Interviewer: A tryptophan is the only aromatic residue at this site, among leucines, lysines and other mostly helical residues. The target is a DUF4351 domain-containing protein from Oceanospirillales, possibly just one domain of it: MLAENLQNWAQKERNEGRLEGRNEGRNEGQSLALQKLIQLKFGELPEWAQQQIAQADSEQIDHWISTLLEADTLDTLFRKN

The starting binder is a nanobody, numbered sequentially along its chain: QVQLQESGGGLVQAGGSLRLSCVASGRSISNFLTVWFRQAPGKERKFVAAIIDGLPLYAESVKGRFTISRDNAKNTVHLQMNSLKPEDTAVYYCHSVDEDTRRFYWGKGTQVTVSS

This is the structural model for those sequences.
Amino acid sequence: MLAENLQNWAQKERNEGRLEGRNEGRNEGQSLALQKLIQLKFGELPEWAQQQIAQADSEQIDHWISTLLEADTLDTLFRKN
Amino acid sequence: QVQLQESGGGLVQAGGSLRLSCVASGRSISNFLTVWFRQAPGKERKFVAAIIDGLPLYAESVKGRFTISRDNAKNTVHLQMNSLKPEDTAVYYCHSVDEDTRRFYWGKGTQVTVSS
């Protein structure tokens, strides 16, 4: 599943200090940015949030990245506006 | 205390280029994650580009046209914008996260206007 591959890839690259992907990384660039920002701001990236990100289109991902800095909680960030 | 200042905006014709700079003061940005956003009038702020662990990432709408880079010696992140289109018109904001303290910083924005 693409969602599982993205989750595994992001965690693996962080542990090894490497974020460089080949063909697959290009398609997931916005998703990786969002996941990193969430981890930095909230200190966690739970599985339910990863599943939401995996199912979203690029416009939704851009929206979440765009509002992340103003969101108080993960629930607020993913709440429909 | 960290402060960010954007510069390099202006008026340019479609097809032209601009180079934005985000200069940090107070601390080295070598450990910072930096994200560029833009906001057109009456619209939500939109992701443009980020540099994460030294790797650039881009919104689909700017791939191939914009390049983000970091100059640690000058405490500056740049956004090189080529092949500009009227739809790129917006205020561009620089936001940075200190990965050690998890504090977020943002600038006041710089206006980019692309005329047809």

What kind of evidence do we have?

Designer: Every structure and outcome here is a model's prediction, with no experimental test behind it. The starting nanobody has no reliably placed pose on the target. Each variant is built on the best design so far and compared with it.

Interviewer: What does p.Glu99Asp do in the binder's CDR3?

Designer: It comes out level in the prediction. Aspartate keeps the negative charge on a shorter side chain, and neither version docks convincingly. Glu99 stays.

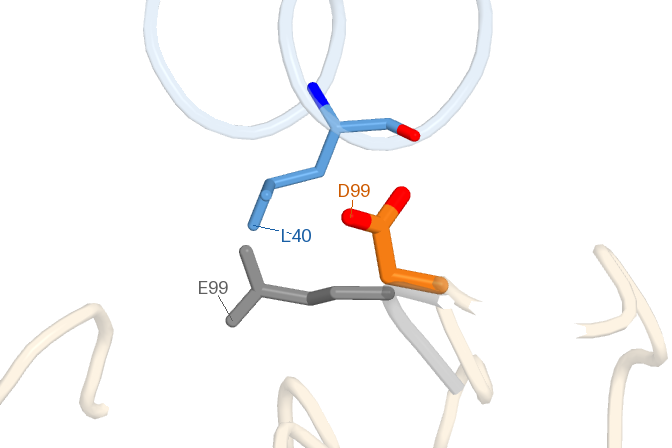
The p.Glu99Asp mutation near target Leu40, with the old binder laid onto the new pose, the old side chain gray, the new one orange and target residues blue. The close-ups each come from a single predicted structure, whose polar contacts are dashed; the description keeps to bonds found in a majority of the models.

Interviewer: And p.Glu99Thr, which removes that charge?

Designer: Again the prediction is about even. A small, neutral side chain leaves the pose just as uncertain, so there are no dependable contacts to interpret, and we keep the starting design.

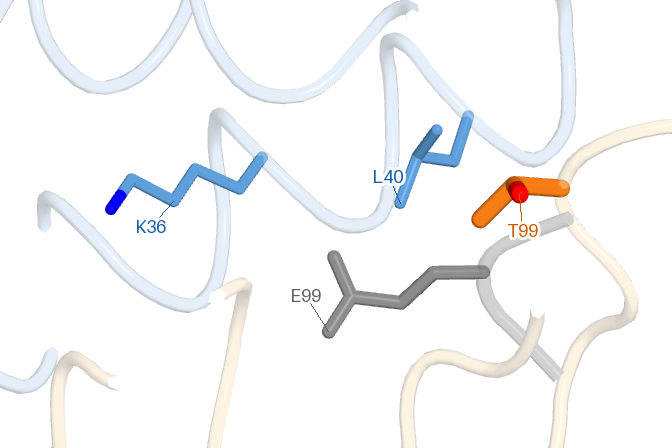
The p.Glu99Thr mutation with target Lys36 and Leu40.

Interviewer: How about p.Leu57Asn in CDR2?

Designer: It comes out neither ahead nor behind. The polar Asn57 does rest against the target's Gly29 and Ala33, where the starting design has no settled position, but that brings no overall gain. Leucine remains.

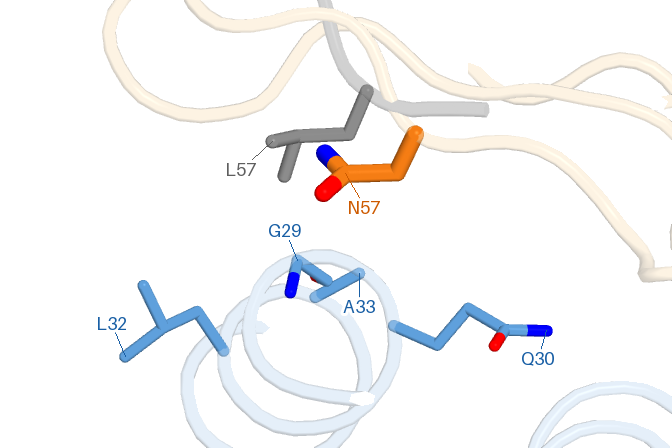
The p.Leu57Asn mutation with target Gly29, Gln30, Leu32 and Ala33.

Interviewer: What happens with p.Arg102Lys in CDR3?

Designer: The prediction hardly moves. One long, positive side chain replaces another, the binder still lacks a definite pose, and the mutation is left out.

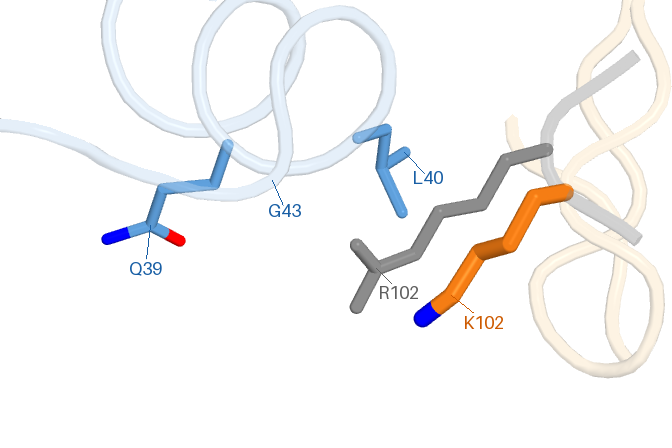
The p.Arg102Lys mutation with target Gln39, Leu40 and Gly43.

Interviewer: And p.Ile52His in CDR2?

Designer: That also comes out level. Trading a branched hydrocarbon for a polar ring leaves the docking unresolved, so the starting sequence is still the best design so far.

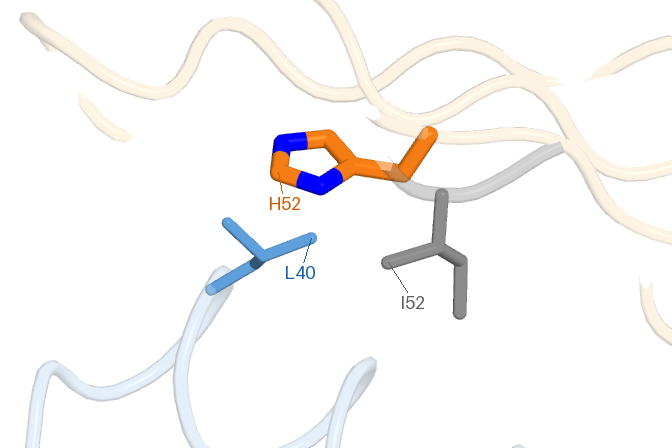
The p.Ile52His mutation near target Leu40, with the old binder laid onto the new pose.

Interviewer: What about p.Tyr58Lys in CDR2 together with p.Phe104Trp in CDR3?

Designer: This variant comes out far ahead in the prediction, and both mutations are carried forward. The binder now has a defined pose. Its Trp104 lies against the target's Leu37, Lys41 and Leu69, while its Lys58 only grazes Gln30. A broad indole ring plausibly suits two leucines and the hydrocarbon stem of a lysine. Still, losing Tyr58 could matter too, and the credit belongs to the pair.

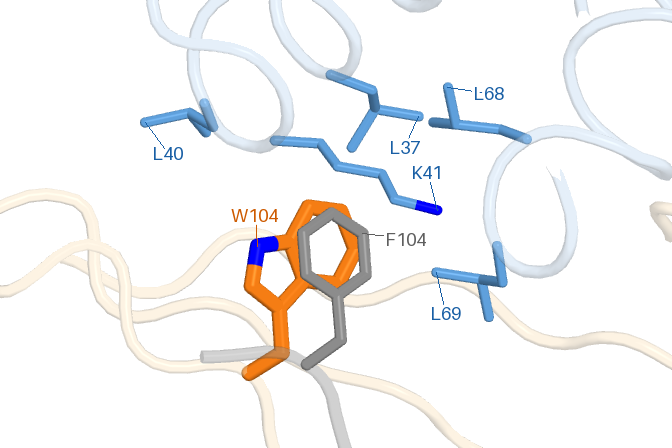
The p.Phe104Trp mutation with target Leu37, Leu40, Lys41, Leu68 and Leu69.

Interviewer: From there, how does p.Ile52Tyr with p.Trp104His fare?

Designer: It falls far behind in the prediction. Beforehand, the binder's Ile52 sits against target Ala33 and Lys36, and Trp104 covers its leucine-rich patch. Afterwards there is no trustworthy pose. Tyrosine may be too bulky, or histidine too small and polar; the two effects can't be separated. Neither mutation is kept.

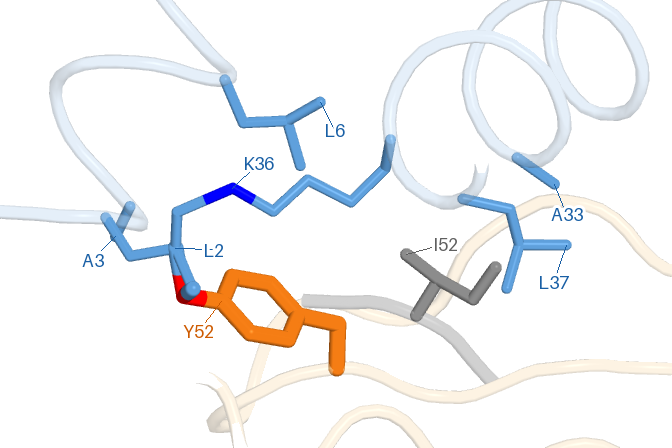
The p.Ile52Tyr mutation with target residues including Ala33, Lys36 and Leu37.

Interviewer: What does p.Val35Ser do in CDR1?

Designer: It comes out behind, so valine stays. Val35 touches target Leu37, whereas the small, polar serine makes no lasting contact. Other contacts shift as well. The binder's Leu33, Trp104 and Trp106 pick up target Leu37, Leu68 and Leu69, respectively. But its Phe37 loses Ser66, its His95 loses Leu69, and its Glu60 loses a backbone hydrogen bond to Asp62. The new contacts apparently don't compensate.

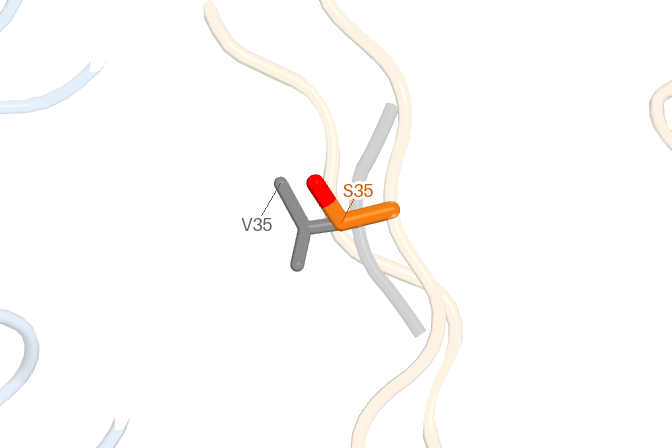
The p.Val35Ser mutation, with the old binder laid onto the new pose and no target residue close enough to draw.

Interviewer: And nearby in CDR1, p.Leu33Ile?

Designer: The prediction is roughly a tie. Leu33 meets the target's Lys36 and Leu40; isoleucine keeps Lys36 but exchanges Leu40 for Leu37, which the binder's Val35 stops touching. That looks like hydrophobic contact redistributed without net benefit, and it isn't adopted.

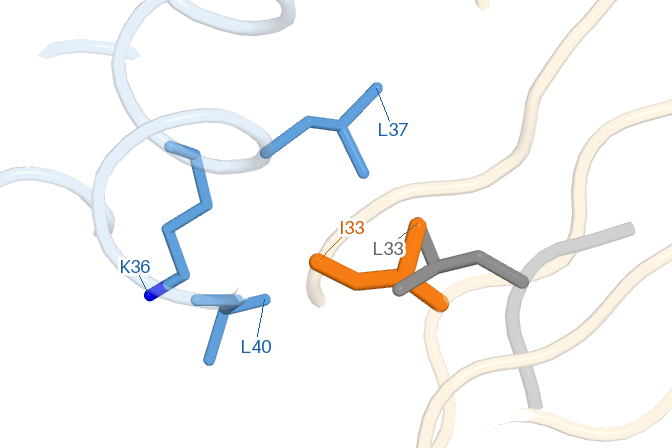
The p.Leu33Ile mutation with target Lys36, Leu37 and Leu40.

Interviewer: What about p.Val35Ala?

Designer: It comes out behind in the prediction and is dropped. Like serine, alanine has no steady hold on target Leu37, and the same compensating contacts appear. The binder's Phe37 again loses Ser66 and its His95 loses Leu69, while Trp104 now loses Leu37. Since alanine is nonpolar, missing bulk seems a better explanation for both results than polarity alone.

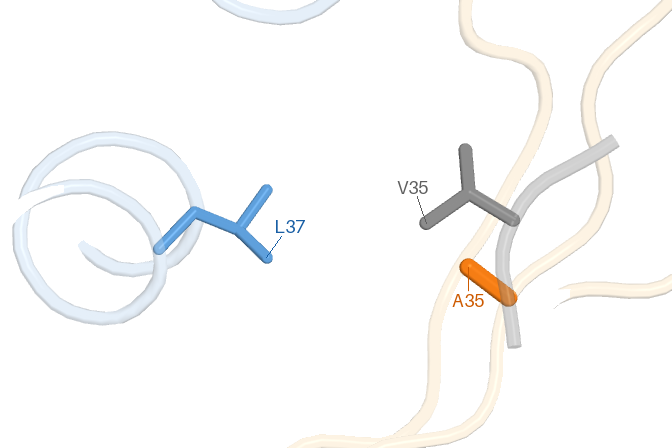
The p.Val35Ala mutation with target Leu37.

Interviewer: How does p.Ala59Tyr in CDR2 do alongside p.Val97Ala in CDR3?

Designer: The pair lands far behind, and neither is retained. Ala59 only brushes target Asp62 and Val97 rests on target Leu40, but the variant has no reliable pose. Crowding from tyrosine or lost hydrophobic contact at Leu40 could each be responsible.

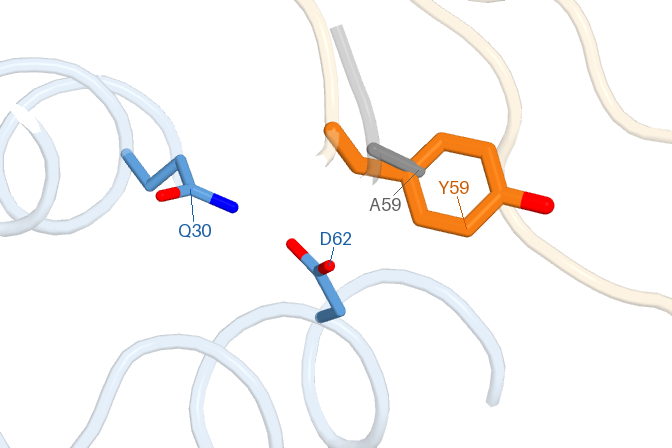
The p.Ala59Tyr mutation with target Gln30 and Asp62, the variant laid onto the earlier design's pose.

Interviewer: Back in CDR2, what does p.Leu57Val do?

Designer: It comes out far ahead in the prediction and becomes the best design so far. Leucine contacts the target's Gly29 and Ala33; valine keeps both and adds Gln30. Glycine and alanine leave a low stretch of helix surface, and a shorter hydrophobic side chain may let the binder settle closer to it. Asparagine also reaches those two residues, with no gain, although that is in the starting background.

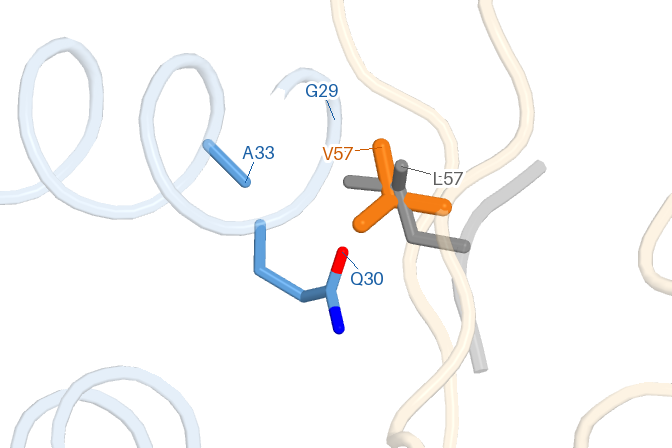
The p.Leu57Val mutation with target Gly29, Gln30 and Ala33.

Interviewer: What does p.Arg102Lys do in this background?

Designer: It comes out level once more. Both arginine and lysine lean on target Leu40, probably through their hydrocarbon stems, so the exact charged tip seems unimportant. Arg102 stays.

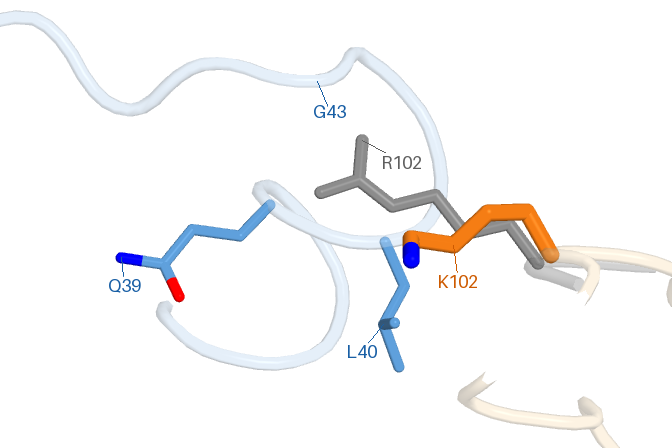
The p.Arg102Lys mutation with target Gln39, Leu40 and Gly43.

Interviewer: And p.Ala59Asn?

Designer: The prediction puts it behind. Where alanine scarcely reaches target Asp62, asparagine presses against it and forms a hydrogen bond, so the contacts alone don't explain the loss. Extra bulk may be unwelcome here, which would also fit the tyrosine variant, though that carries a second mutation. We keep Ala59.

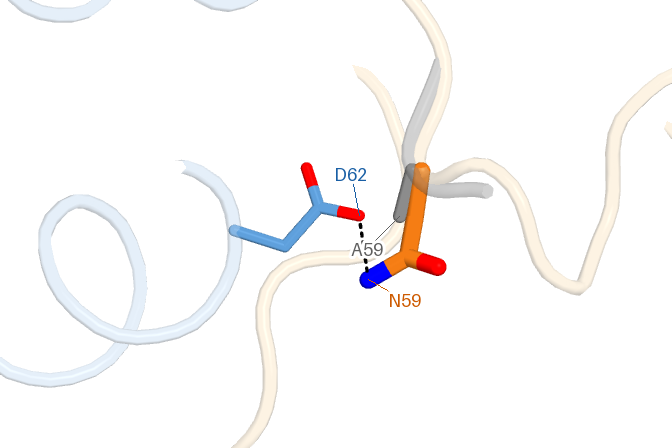
The p.Ala59Asn mutation with target Asp62.

Interviewer: What happens with p.Val35Arg?

Designer: It comes out far behind. Arginine still touches target Leu37, and the binder's Trp106 gains Leu69, but its Phe37 loses Ile65 and Ser66, and its His95 loses Leu69. A long, charged side chain probably disrupts this hydrophobic region. Taken with serine and alanine, that suggests a need for a medium-sized nonpolar residue, so valine remains.

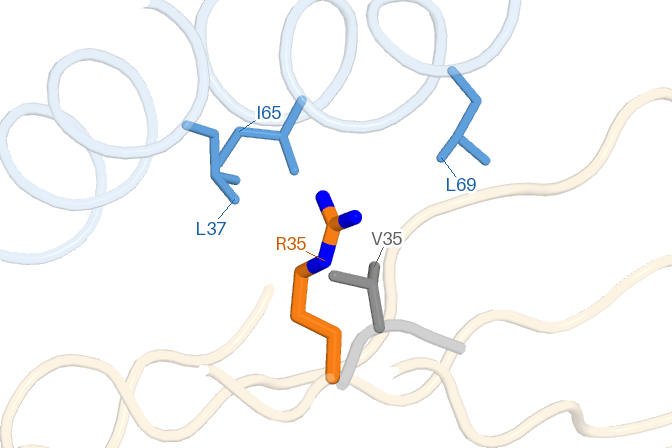
The p.Val35Arg mutation with target Leu37, Ile65 and Leu69.

Interviewer: How about p.Asp53Glu in CDR2?

Designer: There is little to choose between them in the prediction. Either acid forms a salt bridge with target Lys36, whose flexible side chain can presumably accommodate the difference in length. Asp53 stays.

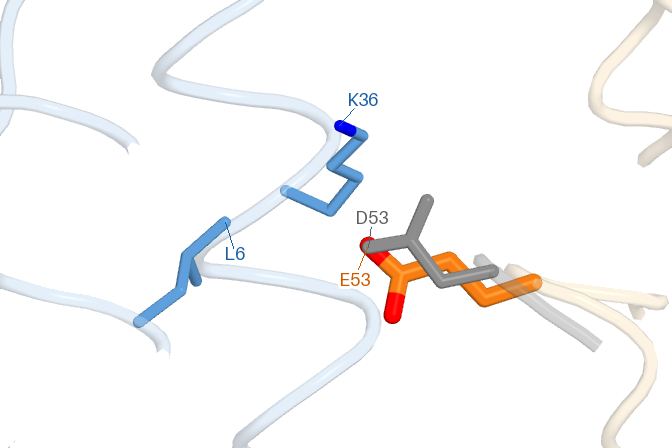
The p.Asp53Glu mutation with target Leu6 and Lys36.

Interviewer: And p.Leu33His in CDR1?

Designer: This one comes out ahead in the prediction and is carried forward. Histidine touches the same target residues as leucine, Lys36 and Leu40, so the contacts don't reveal why. A flat, partly polar ring might suit the boundary between a charged and a hydrophobic residue better than leucine or isoleucine does.

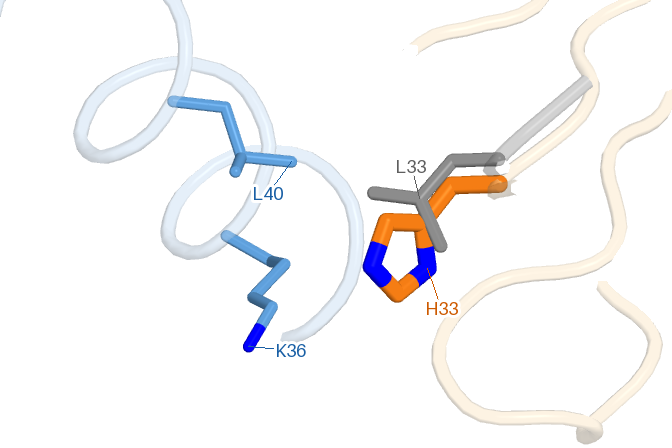
The p.Leu33His mutation with target Lys36 and Leu40.

Interviewer: What does p.Lys58Thr do in CDR2?

Designer: It comes out about even, and lysine is kept. Both side chains only skim target Gln30, which suggests that lysine's charge and length contribute little here.

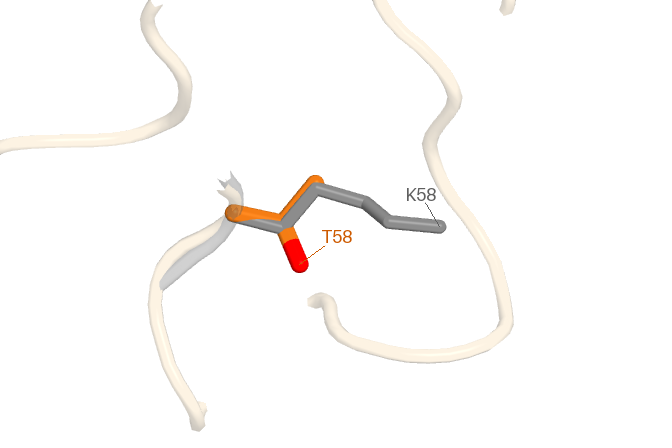
The p.Lys58Thr mutation, with no target residue close enough to draw.

Interviewer: And p.Ile52Thr together with p.Asp53Ala, both in CDR2?

Designer: That variant ends up far behind in the prediction and is discarded. Ile52 fits against the target's Ala33, Lys36 and Leu37, whereas threonine makes only glancing contact with Ala33 and Leu37. Ala53 loses the salt bridge to Lys36 and finds no steady partner. Hydrophobic contact and charge pairing weaken together, so neither can take the blame alone.

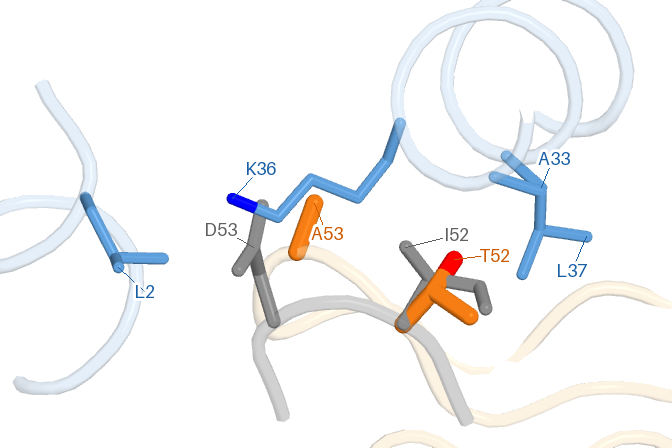
The p.Ile52Thr and p.Asp53Ala mutations with target Leu2, Ala33, Lys36 and Leu37, the old binder laid onto the new pose.

Interviewer: Which design is best overall?

Designer: The one carrying p.Leu33His, p.Leu57Val, p.Tyr58Lys and p.Phe104Trp. It comes out far ahead of the start, with a confidently predicted interface: QVQLQESGGGLVQAGGSLRLSCVASGRSISNFHTVWFRQAPGKERKFVAAIIDGLPVKAESVKGRFTISRDNAKNTVHLQMNSLKPEDTAVYYCHSVDEDTRRWYWGKGTQVTVSS

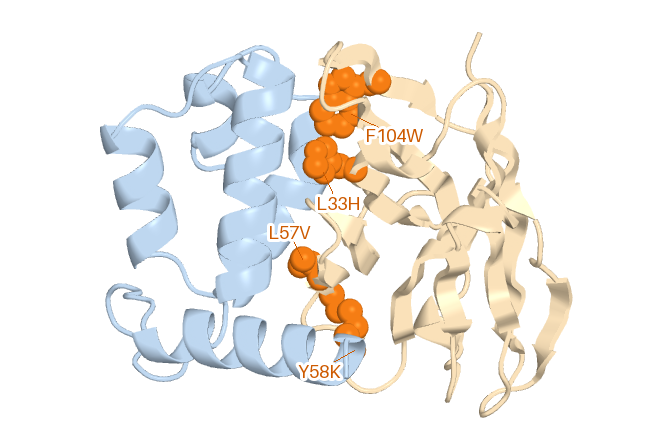
The final complex, with the target pale blue, the binder pale orange and side chains that differ from the start as orange spheres.

Interviewer: So what does this target want from a binder?

Designer: The predictions favor close hydrophobic coverage of its helices. On the binder, that means a compact Val57 against Gly29, Gln30 and Ala33, a medium-sized Val35 against Leu37, and a His33 ring across Lys36 and Leu40. Ile52 beside Ala33, Val97 on Leu40, and the large Trp104 on Lys41 and Leu69 also look worth keeping, though their support comes from paired mutations.

Several unmutated residues complete the modelled interface. Framework Phe37 and Phe47 cover target Ile65 and Ser66, His95 meets Leu69, and Leu55 meets the site's tryptophan, Trp9. The binder's Asp53 and Glu99 form salt bridges with target Lys36, while its Glu60 hydrogen-bonds to Gln30, Ser58 and Asp62.

The predictions tolerate either acid at binder position 53, either arginine or lysine at 102, and lysine or threonine at 58. They disfavor shrinking Val35 or replacing it with arginine, enlarging Ala59 even to gain a hydrogen bond, and giving up Ile52's bulk and Asp53's charge together.